# Side-chain swaps in a minibinder against a YecA family protein

The target is a YecA family protein from Chromatiales.

Target sequence: MMDFDAVDAAFARAGADTDAAEGHGTLCGMLSINAALPVEDWFRELLPEAEDRAAAEARKDLGSLFEETRAQLNDPNLGFDLLLPEDDEALARRVEALGLWCQGFLYGLSVCGVREGDPLPEDCAEIVRDLADIASTGFEVEQDEQNESAYNEIVEYVRVGVMLVNEELQPMKAPPRLQ

Starting binder sequence: MDADDFEAQLERELERFKRRVREYRREFRRESDREDDDDDDEEEEIRFVKRELLRLLLRFFASSGGFLGFFGSRSAFRRWIARKFASFIRARRR

In silico complex, binder last:
């Protein structure tokens, strides 16, 4: 289940303060550090204790998102996708969600062990800085073709960059031999 | 830059990338030179190829304003990536 509005409703029913974009970004950041992340650790970061049956059922829907996201990050066909509002939604809403997504991702990295001052591989450090810029930049965007194109460019940059960060921060068995 | 020059540049970089990965594979093949299937080594090679392709793509995002525009859409770009990656992974099985 990867429908933005359905996930956003599930977060609300589970009692979360975060929206679907920020929640999904947080998951991706946590998974990039810990591929064996228990789903309960993600819930603990975003959700209060489940108080009723509706909250428990919403957690099952979020558990499906967790498993789908983990599979996408490891997809041999590079099939990972950010959870963002649909392409037919207002550009301003999509841009805001993209910023929240990046903010969530950086939070997820931090929670799972990327501490201030820890060295990152050079490629990762550059991507992380770019995500921080995207998260902190308020965009007043007019609905036009140039801004639509720029949004799509940034989304794909983030997608490719996040996949690389996920690969770089996981242990590797083979030694790096090629330059 | 126009679309033809861009495509030529991308193909040259992709050929350089393919050559680098073939050299990586030859080194691994010499080491194991057997038919004993080591799934861990195969997974590590696939991850190496994935990282190198992602690094190549990020360089084009950095050096070419409107890089995505040469593919026409996010969907076209994603299909192109998947096809290239799968093609390269299949070639190693020969």
């Amino acid at each position: 289940m990867m429908d933005f509005d359905a996930v956003d409703a599930a977060f609300a029913r589970a009692g979360a303060d975060t929206d679907a974009a920020e929640g999904h970004g947080t998951l991706c950041g946590m998974l990039s550090i810990n591929a064996a992340l228990p789903v309960e650790d993600w819930f603990r970061e975003l959700l209060p204790e489940a108080e009723d049956r509706a909250a428990a059922e919403a957690r099952k829907d979020l558990g499906s998102l967790f498993e789908e996201t983990r599979a996408q990050l490891n997809d041999p066909n590079l099939g990972f996708d950010l959870l963002l509002p649909e392409d037919d939604e207002a550009l301003a809403r999509r841009v805001e969600a993209l910023g929240l997504w990046c903010q969530g991702f950086l939070y997820g990295l931090s929670v799972c062990g990327v501490r201030e001052g820890d060295p990152l591989p050079e490629d990762c450090a550059e991507i992380v800085r770019d995500l921080a810029d995207i998260a902190s930049t308020g965009f007043e965007v007019e609905q036009d073709e140039q801004n639509e194109s720029a949004y799509n460019e940034i989304v794909e940059y983030v997608r490719v960059g996040v996949m690389l960060v996920n690969e770089e921060l996981q242990p590797m068995k083979a030694p790096p031999r090629l330059q | 830059m126009d679309a033809d020059d861009f495509e030529a540049q991308l193909e040259r970089e992709l050929e350089r990338f393919k050559r680098r990965v073939r050299e990586y594979r030859r080194e691994f093949r010499r080491e194991s030179d057997r038919e004993d299937d080591d799934d861990d080594d195969e997974e590590e090679e696939i991850r190496f190829v994935k990282r190198e392709l992602l690094r190549l793509l990020l360089r084009f995002f950095a050096s070419s304003g409107g890089f995505l525009g040469f593919f026409g859409s996010r969907s076209a770009f994603r299909r192109w990536i998947a096809r290239k990656f799968a093609s390269f992974i299949r070639a190693r099985r020969r």

All structures here are computed, and each effect on binding is a judgement drawn from a predicted interface, not a measurement.

## The end of binder helix 2 and the adjoining loop

The first mutant changed binder Phe48 to Leu, Phe61 to Lys, Gly66 to Tyr and Phe85 to Val, and the predicted effect was strongly negative. Phe48 had rested on target Leu178, Phe61 on target Glu153, Glu156 and Tyr157, and Phe85 on target Pro76 and Leu78. The mutant could not be placed reliably on the target. Removing these aromatic rings together may have cost too much packing, but no single swap could be blamed.

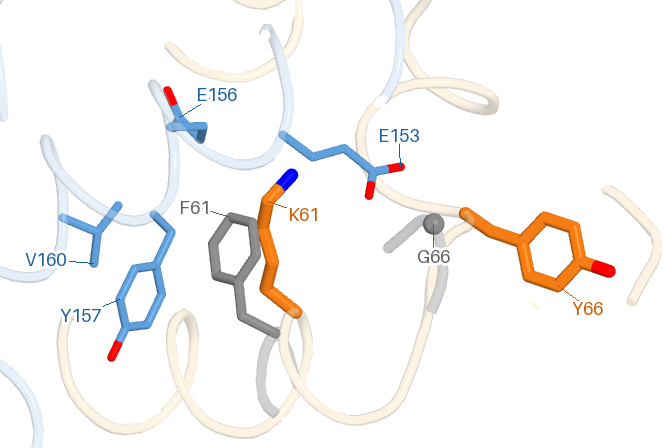
Phe61 to Lys and Gly66 to Tyr near target Glu153, Glu156 and Tyr157, with old side chains gray, new ones orange and target residues blue. These views use one predicted model apiece and draw its polar contacts as dashes; a bond that most other predictions lack is treated as absent in the text.

Swapping Phe61 to Arg alone had a large positive predicted effect. Arginine kept only the packing on target Tyr157, while binder Phe67 gained contact with target Glu156 and Tyr157. A positive side chain plausibly suited this acidic patch better than a phenyl ring, although no salt bridge appeared at this stage. This mutant became the current lead.

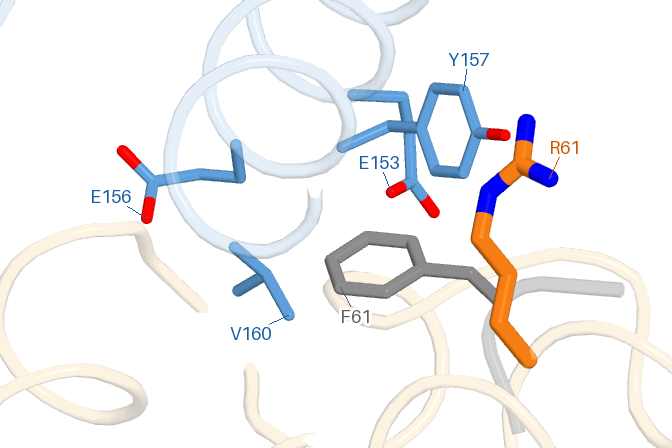
Phe61 to Arg beside target Glu153, Glu156 and Tyr157.

## The flanks and centre of the binding face

Glu31 to Leu, Glu35 to Arg, Phe67 to Met and Phe85 to Tyr together gave a sharply negative predicted effect. Phe67 had hydrogen bonded through its backbone to target Glu153 and covered target Glu156, Tyr157 and Val160, whereas methionine only grazed Glu153. Tyr85 added a hydrogen bond to the backbone of target Pro76, and positions 31 and 35 made little contact. Losing the ring at 67 seemed the likeliest cost, though it was not tested alone.

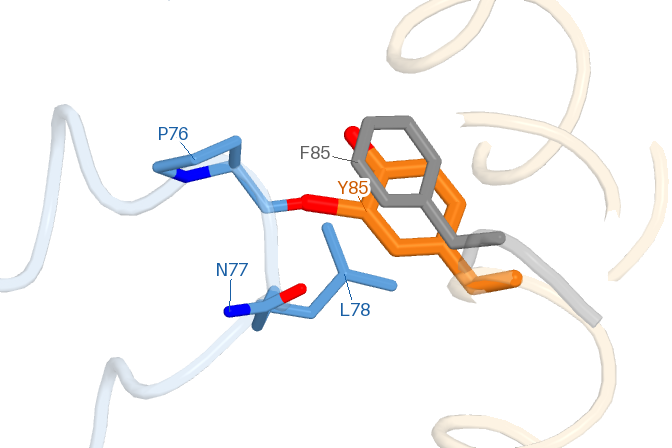
Phe85 to Tyr beside target Pro76, Asn77 and Leu78.

For Arg34 to Pro, Arg55 to Phe, Leu58 to Phe and Ala82 to Glu, the predicted effect was heavily negative. Arg55 had formed salt bridges with target Asp123 and Glu168, which phenylalanine could not replace. Phe58 touched more of the target than leucine had, but exchanged target Val160 for a patch that included acidic Asp123 and Glu126. Positions 34 and 82 stayed peripheral. The extra aromatic surface apparently did not make up for the lost charge pairing.

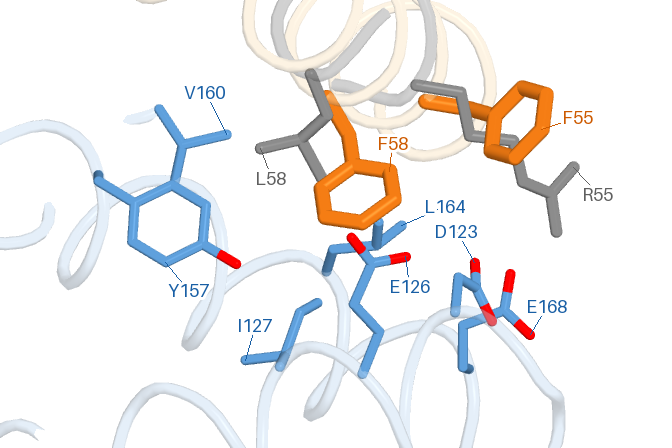
Leu58 to Phe and Arg55 to Phe among target Asp123, Glu126, Tyr157, Val160, Leu164 and Glu168.

The next mutant combined Ser63 to Arg, Gly66 to Ser, Ile81 to Met and Ile89 to Arg, with a clearly positive predicted effect. Ser66 hydrogen bonded to target Glu153, which glycine had only brushed, and binder Arg61 now formed a salt bridge with that same glutamate. The longer Met81 kept target Leu78 and also reached target Val160, although binder Leu54 and Leu57 lost touch with that valine. Arg89 bonded to the backbone of target Pro76, while Arg63 found no steady partner. The gain belonged to the set, and all four swaps were carried into the current lead.

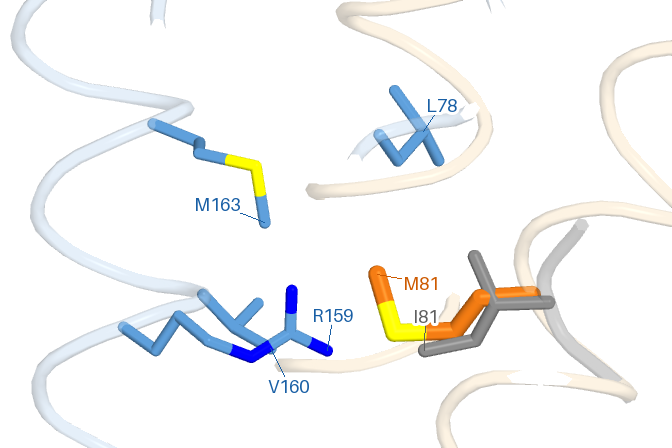
Ile81 to Met near target Leu78, Arg159, Val160 and Met163.

A large negative predicted effect followed Glu44 to Asp, Arg51 to Val, Arg61 to Gly and Arg89 to Pro. Arg51 had stretched across target Leu164, Glu167, Glu168 and Met172, but valine reached only Glu167. Asp44, Gly61 and Pro89 lost their respective contacts with target Lys173, Glu153 and Tyr157, and Pro76. Every swap shortened a side chain, probably loosening several parts of the interface at once.

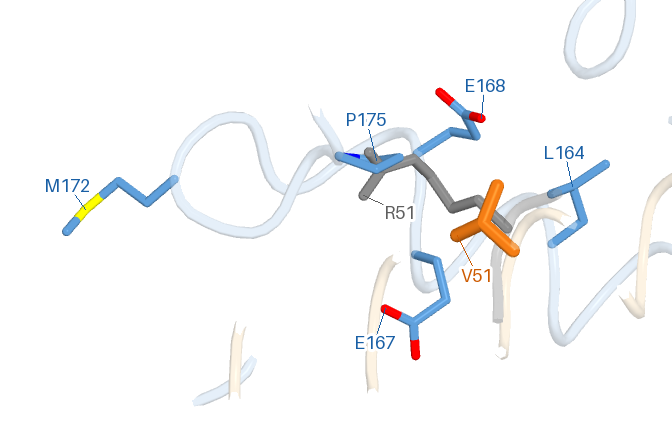
Arg51 to Val near target Leu164, Glu167, Glu168 and Met172.

## The binder's outer surface and rim

Ala8 to Arg, in binder helix 1, had a neutral predicted effect. Neither residue touched the target steadily, so the added charge had no partner there. The current lead was kept.

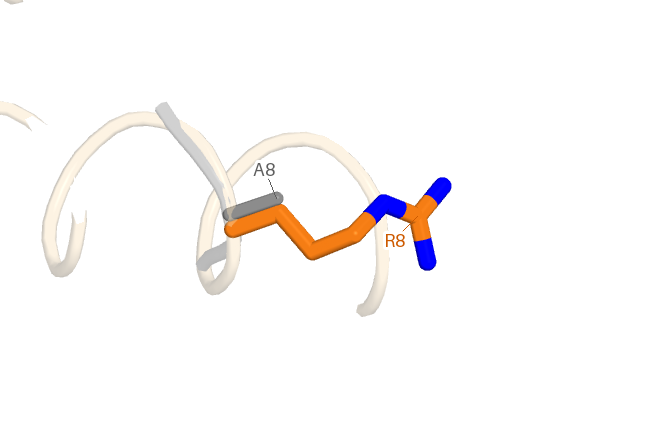
Ala8 to Arg, with no target residue close enough to draw.

The predicted effect of Arg90 to Ala, in binder helix 3, was also negligible. Position 90 made no lasting contact in either form, and the new packing of neighbouring Arg89 on target Pro76 brought no evident benefit.

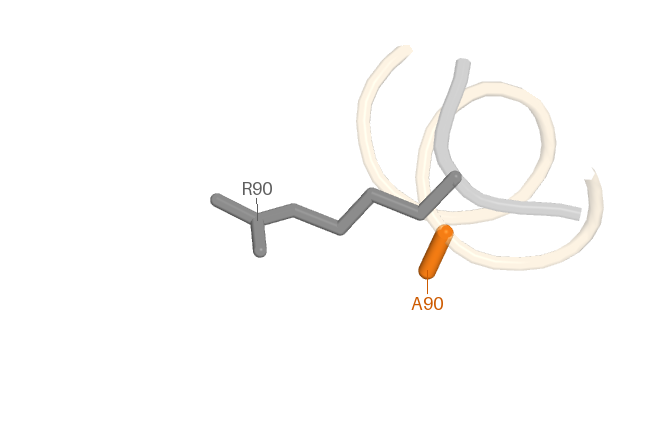
Arg90 to Ala, with no target residue near enough to show.

Changing Gln9 to Arg left predicted binding about the same. This helix 1 position lay away from the target, and no contacts shifted.

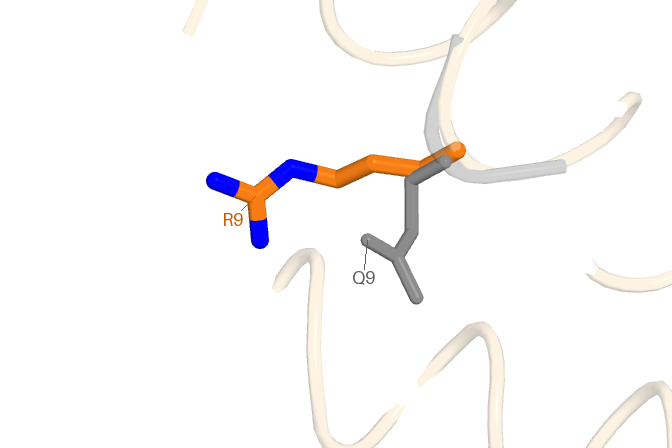
Gln9 to Arg, with no target residue in range.

Arg25 to Ala, also in helix 1, had a strongly negative predicted effect. Neither side chain made steady contact with the target, and the only change seen was new packing of binder Tyr24 on target Pro175. The contacts did not explain the result. Arg25 may have supported the binder's own fold.

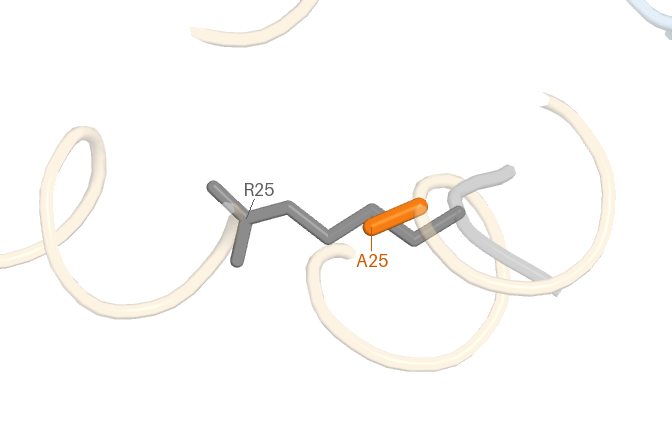
Arg25 to Ala, with no target residue close enough to appear.

With Glu44 to Ala, in binder helix 2, the predicted effect was neutral. Alanine gave up the hydrogen bond to the backbone of target Lys173 but still packed against that residue. This bond at the rim therefore appeared dispensable, and the current lead stayed unchanged.

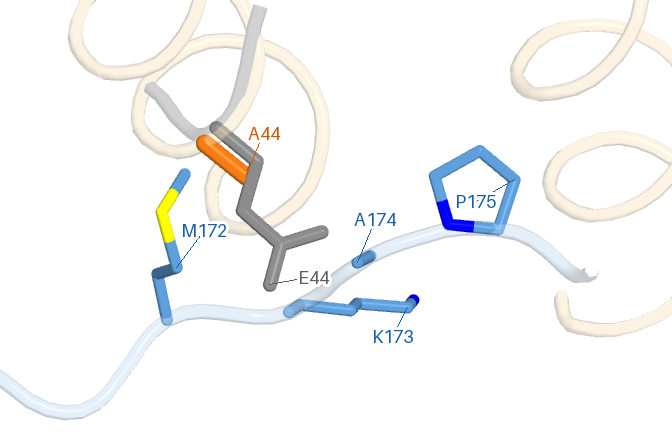
Glu44 to Ala beside target Met172, Lys173, Ala174 and Pro175.

## The faces of binder helices 2 and 3

Glu27 to Asp, Arg47 to Lys, Arg61 to Lys and Phe77 to Tyr had a markedly negative predicted effect. Asp27 lost the salt bridge to target Arg177. Arg47 had paired with target Glu167, bonded to the backbones of that residue and Pro171, and packed on Met172, yet lysine hardly reached Glu167. Lys61 made no steady contact, and Tyr77 traded packing on target Val160 for a hydrogen bond to target Glu156. Every charge was conserved, suggesting that reach and hydrogen-bonding geometry also mattered.

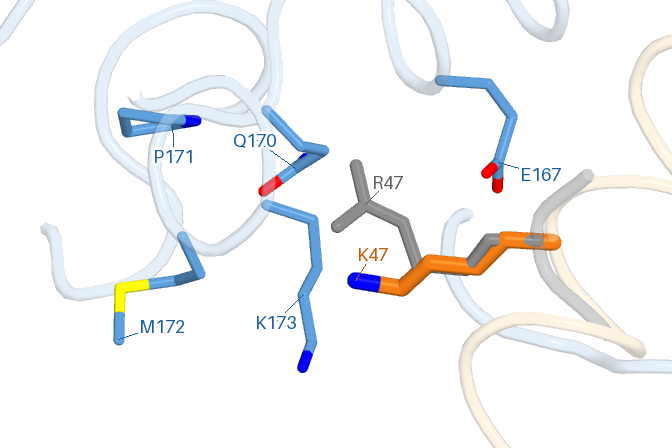
Arg47 to Lys near target Glu167, Pro171 and Met172.

The predicted effect was severely negative for Arg47 to Glu, Leu53 to Lys, Leu54 to Asn and Leu58 to Trp. No dependable binding arrangement emerged. Leu54 had packed on target Met163 and Leu164, and Leu58 on target Tyr157, Val160 and Leu164. Polar or oversized replacements could have disrupted that hydrophobic centre, and Glu47 would have faced a like charge in target Glu167.

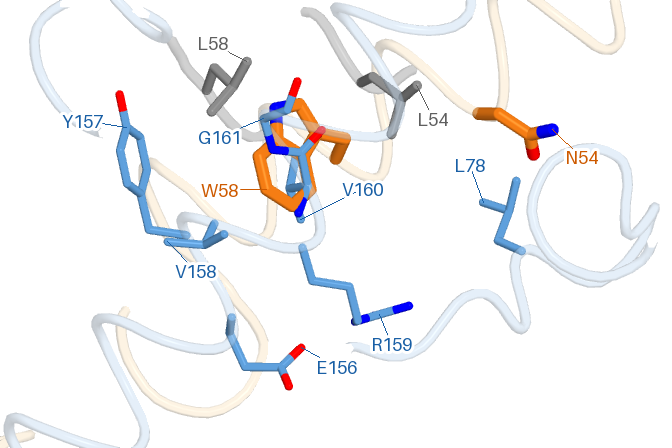
Leu58 to Trp and Leu54 to Asn, overlaid on the earlier design's pose, near target Leu78, Tyr157 and Val160.

Another mutant carried Glu43 to Asp, Glu44 to Gln, Gly69 to His and Arg78 to Glu, and its predicted effect was large and negative. Binder Arg78 had bridged target Asp81 and Glu156 despite lying near target Arg159. Glutamate paired with Arg159 instead, but lost both original bridges and sat close to the like charge of Glu156. Gln44 kept its bond to target Lys173, and positions 43 and 69 made little contact. The charge reversal seemed the most probable cause, though binder Arg61 also lost its salt bridge.

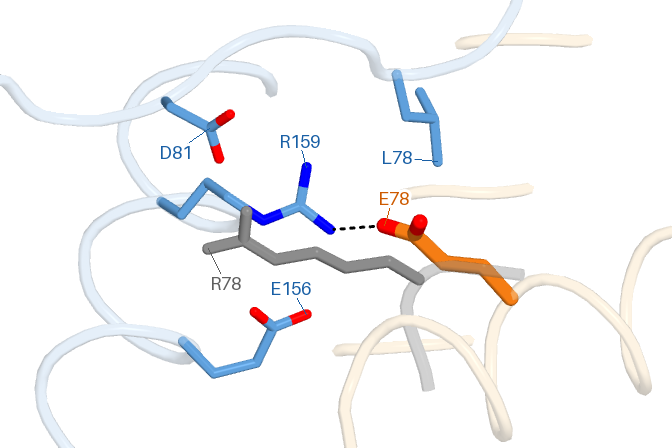
Arg78 to Glu among target Leu78, Asp81, Glu156 and Arg159.

On its own, Leu53 to Asn had a strongly negative predicted effect. Leucine had only skimmed target Leu78, yet the mutant had no reliable placement. So light a contact did not account for this. Leu53 may have helped pack the binder's helices together, a role that would suit neither asparagine nor the lysine tried earlier.

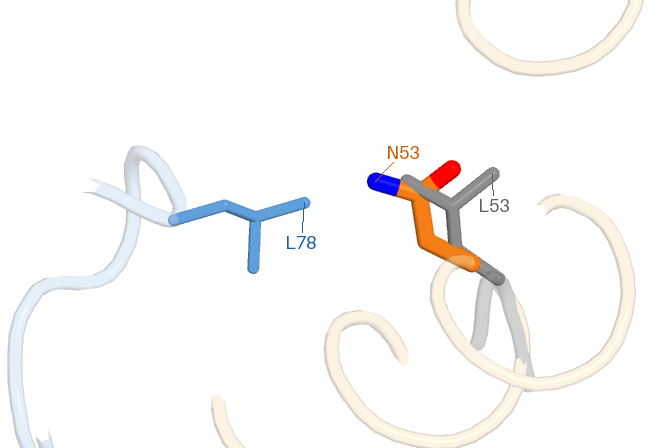
Leu53 to Asn near target Leu78.

Leu54 to Phe, Arg61 to Gln, Leu68 to Met and Arg78 to Lys produced a plainly negative predicted effect. Phe54 extended its packing to target Leu78 and Val160, and Met68 preserved leucine's contacts. Gln61 stayed on target Tyr157 but replaced the salt bridge to target Glu153 with a hydrogen bond to its backbone. Lys78 held target Asp81 and let go of Glu156. Weaker pairing with the acidic patch may have outweighed the added packing.

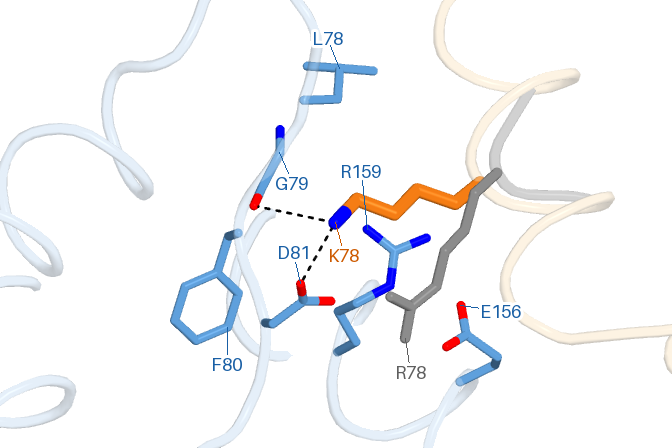
Arg78 to Lys near target Asp81, Glu156 and Arg159.

Swapping Arg89 to Val had no appreciable predicted effect. Valine lost the hydrogen bond to the backbone of target Pro76, suggesting that this bond had contributed little to the earlier gain. The current lead kept Arg89.

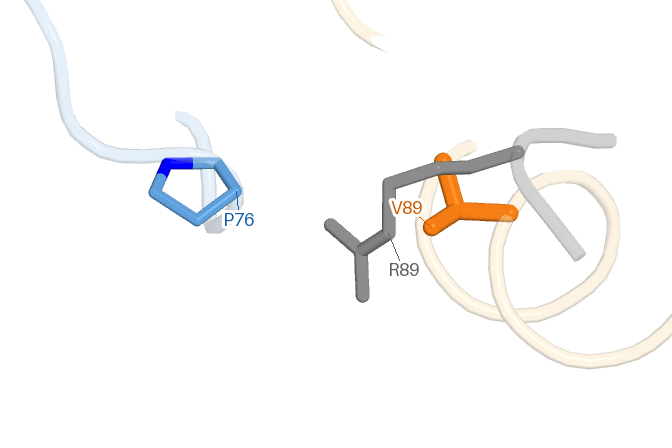
Arg89 to Val near target Pro76.

## The whole interface

The best design carried Phe61 to Arg, Ser63 to Arg, Gly66 to Ser, Ile81 to Met and Ile89 to Arg. Its modelled interface was confident, and the predicted effect relative to the start was strongly positive.

Final binder sequence: MDADDFEAQLERELERFKRRVREYRREFRRESDREDDDDDDEEEEIRFVKRELLRLLLRFRARSGSFLGFFGSRSAFRRWMARKFASFRRARRR

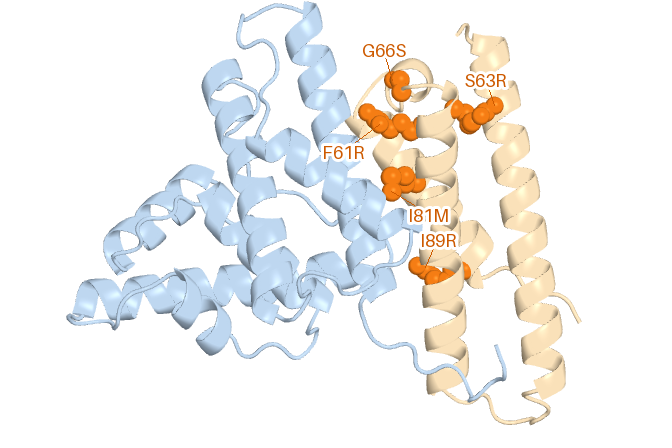
The final complex, with the target pale blue, the binder pale orange and side chains that differ from the start shown as orange spheres.

The predictions favored a hydrophobic centre surrounded by long, positive side chains. Binder Leu54, Leu58, Phe67, Phe77 and Met81 together covered target Leu78, Tyr157, Val160, Met163 and Leu164. Around them, binder Arg47 and Lys50 paired with target Glu167, Arg55 with Asp123 and Glu168, and Arg74 and Arg78 with Asp87, Asp81 and Glu156, while Arg51 lay across Leu164, Glu167, Glu168 and Met172. Target Glu153 was met by binder Arg61, Ser66 and the loop backbone. Arginine at 61 was the only gain traced to a single swap.

The predictions disfavored mutants that shortened or reversed the interface arginines, even those using lysine, or that put polar or very bulky residues in the centre, although this evidence came from combined swaps. Binder positions 8, 9, 44, 89 and 90 tolerated the single swaps tried. Arg25 and Leu53 did not, so the predictions favored keeping both despite their having little or no contact with the target.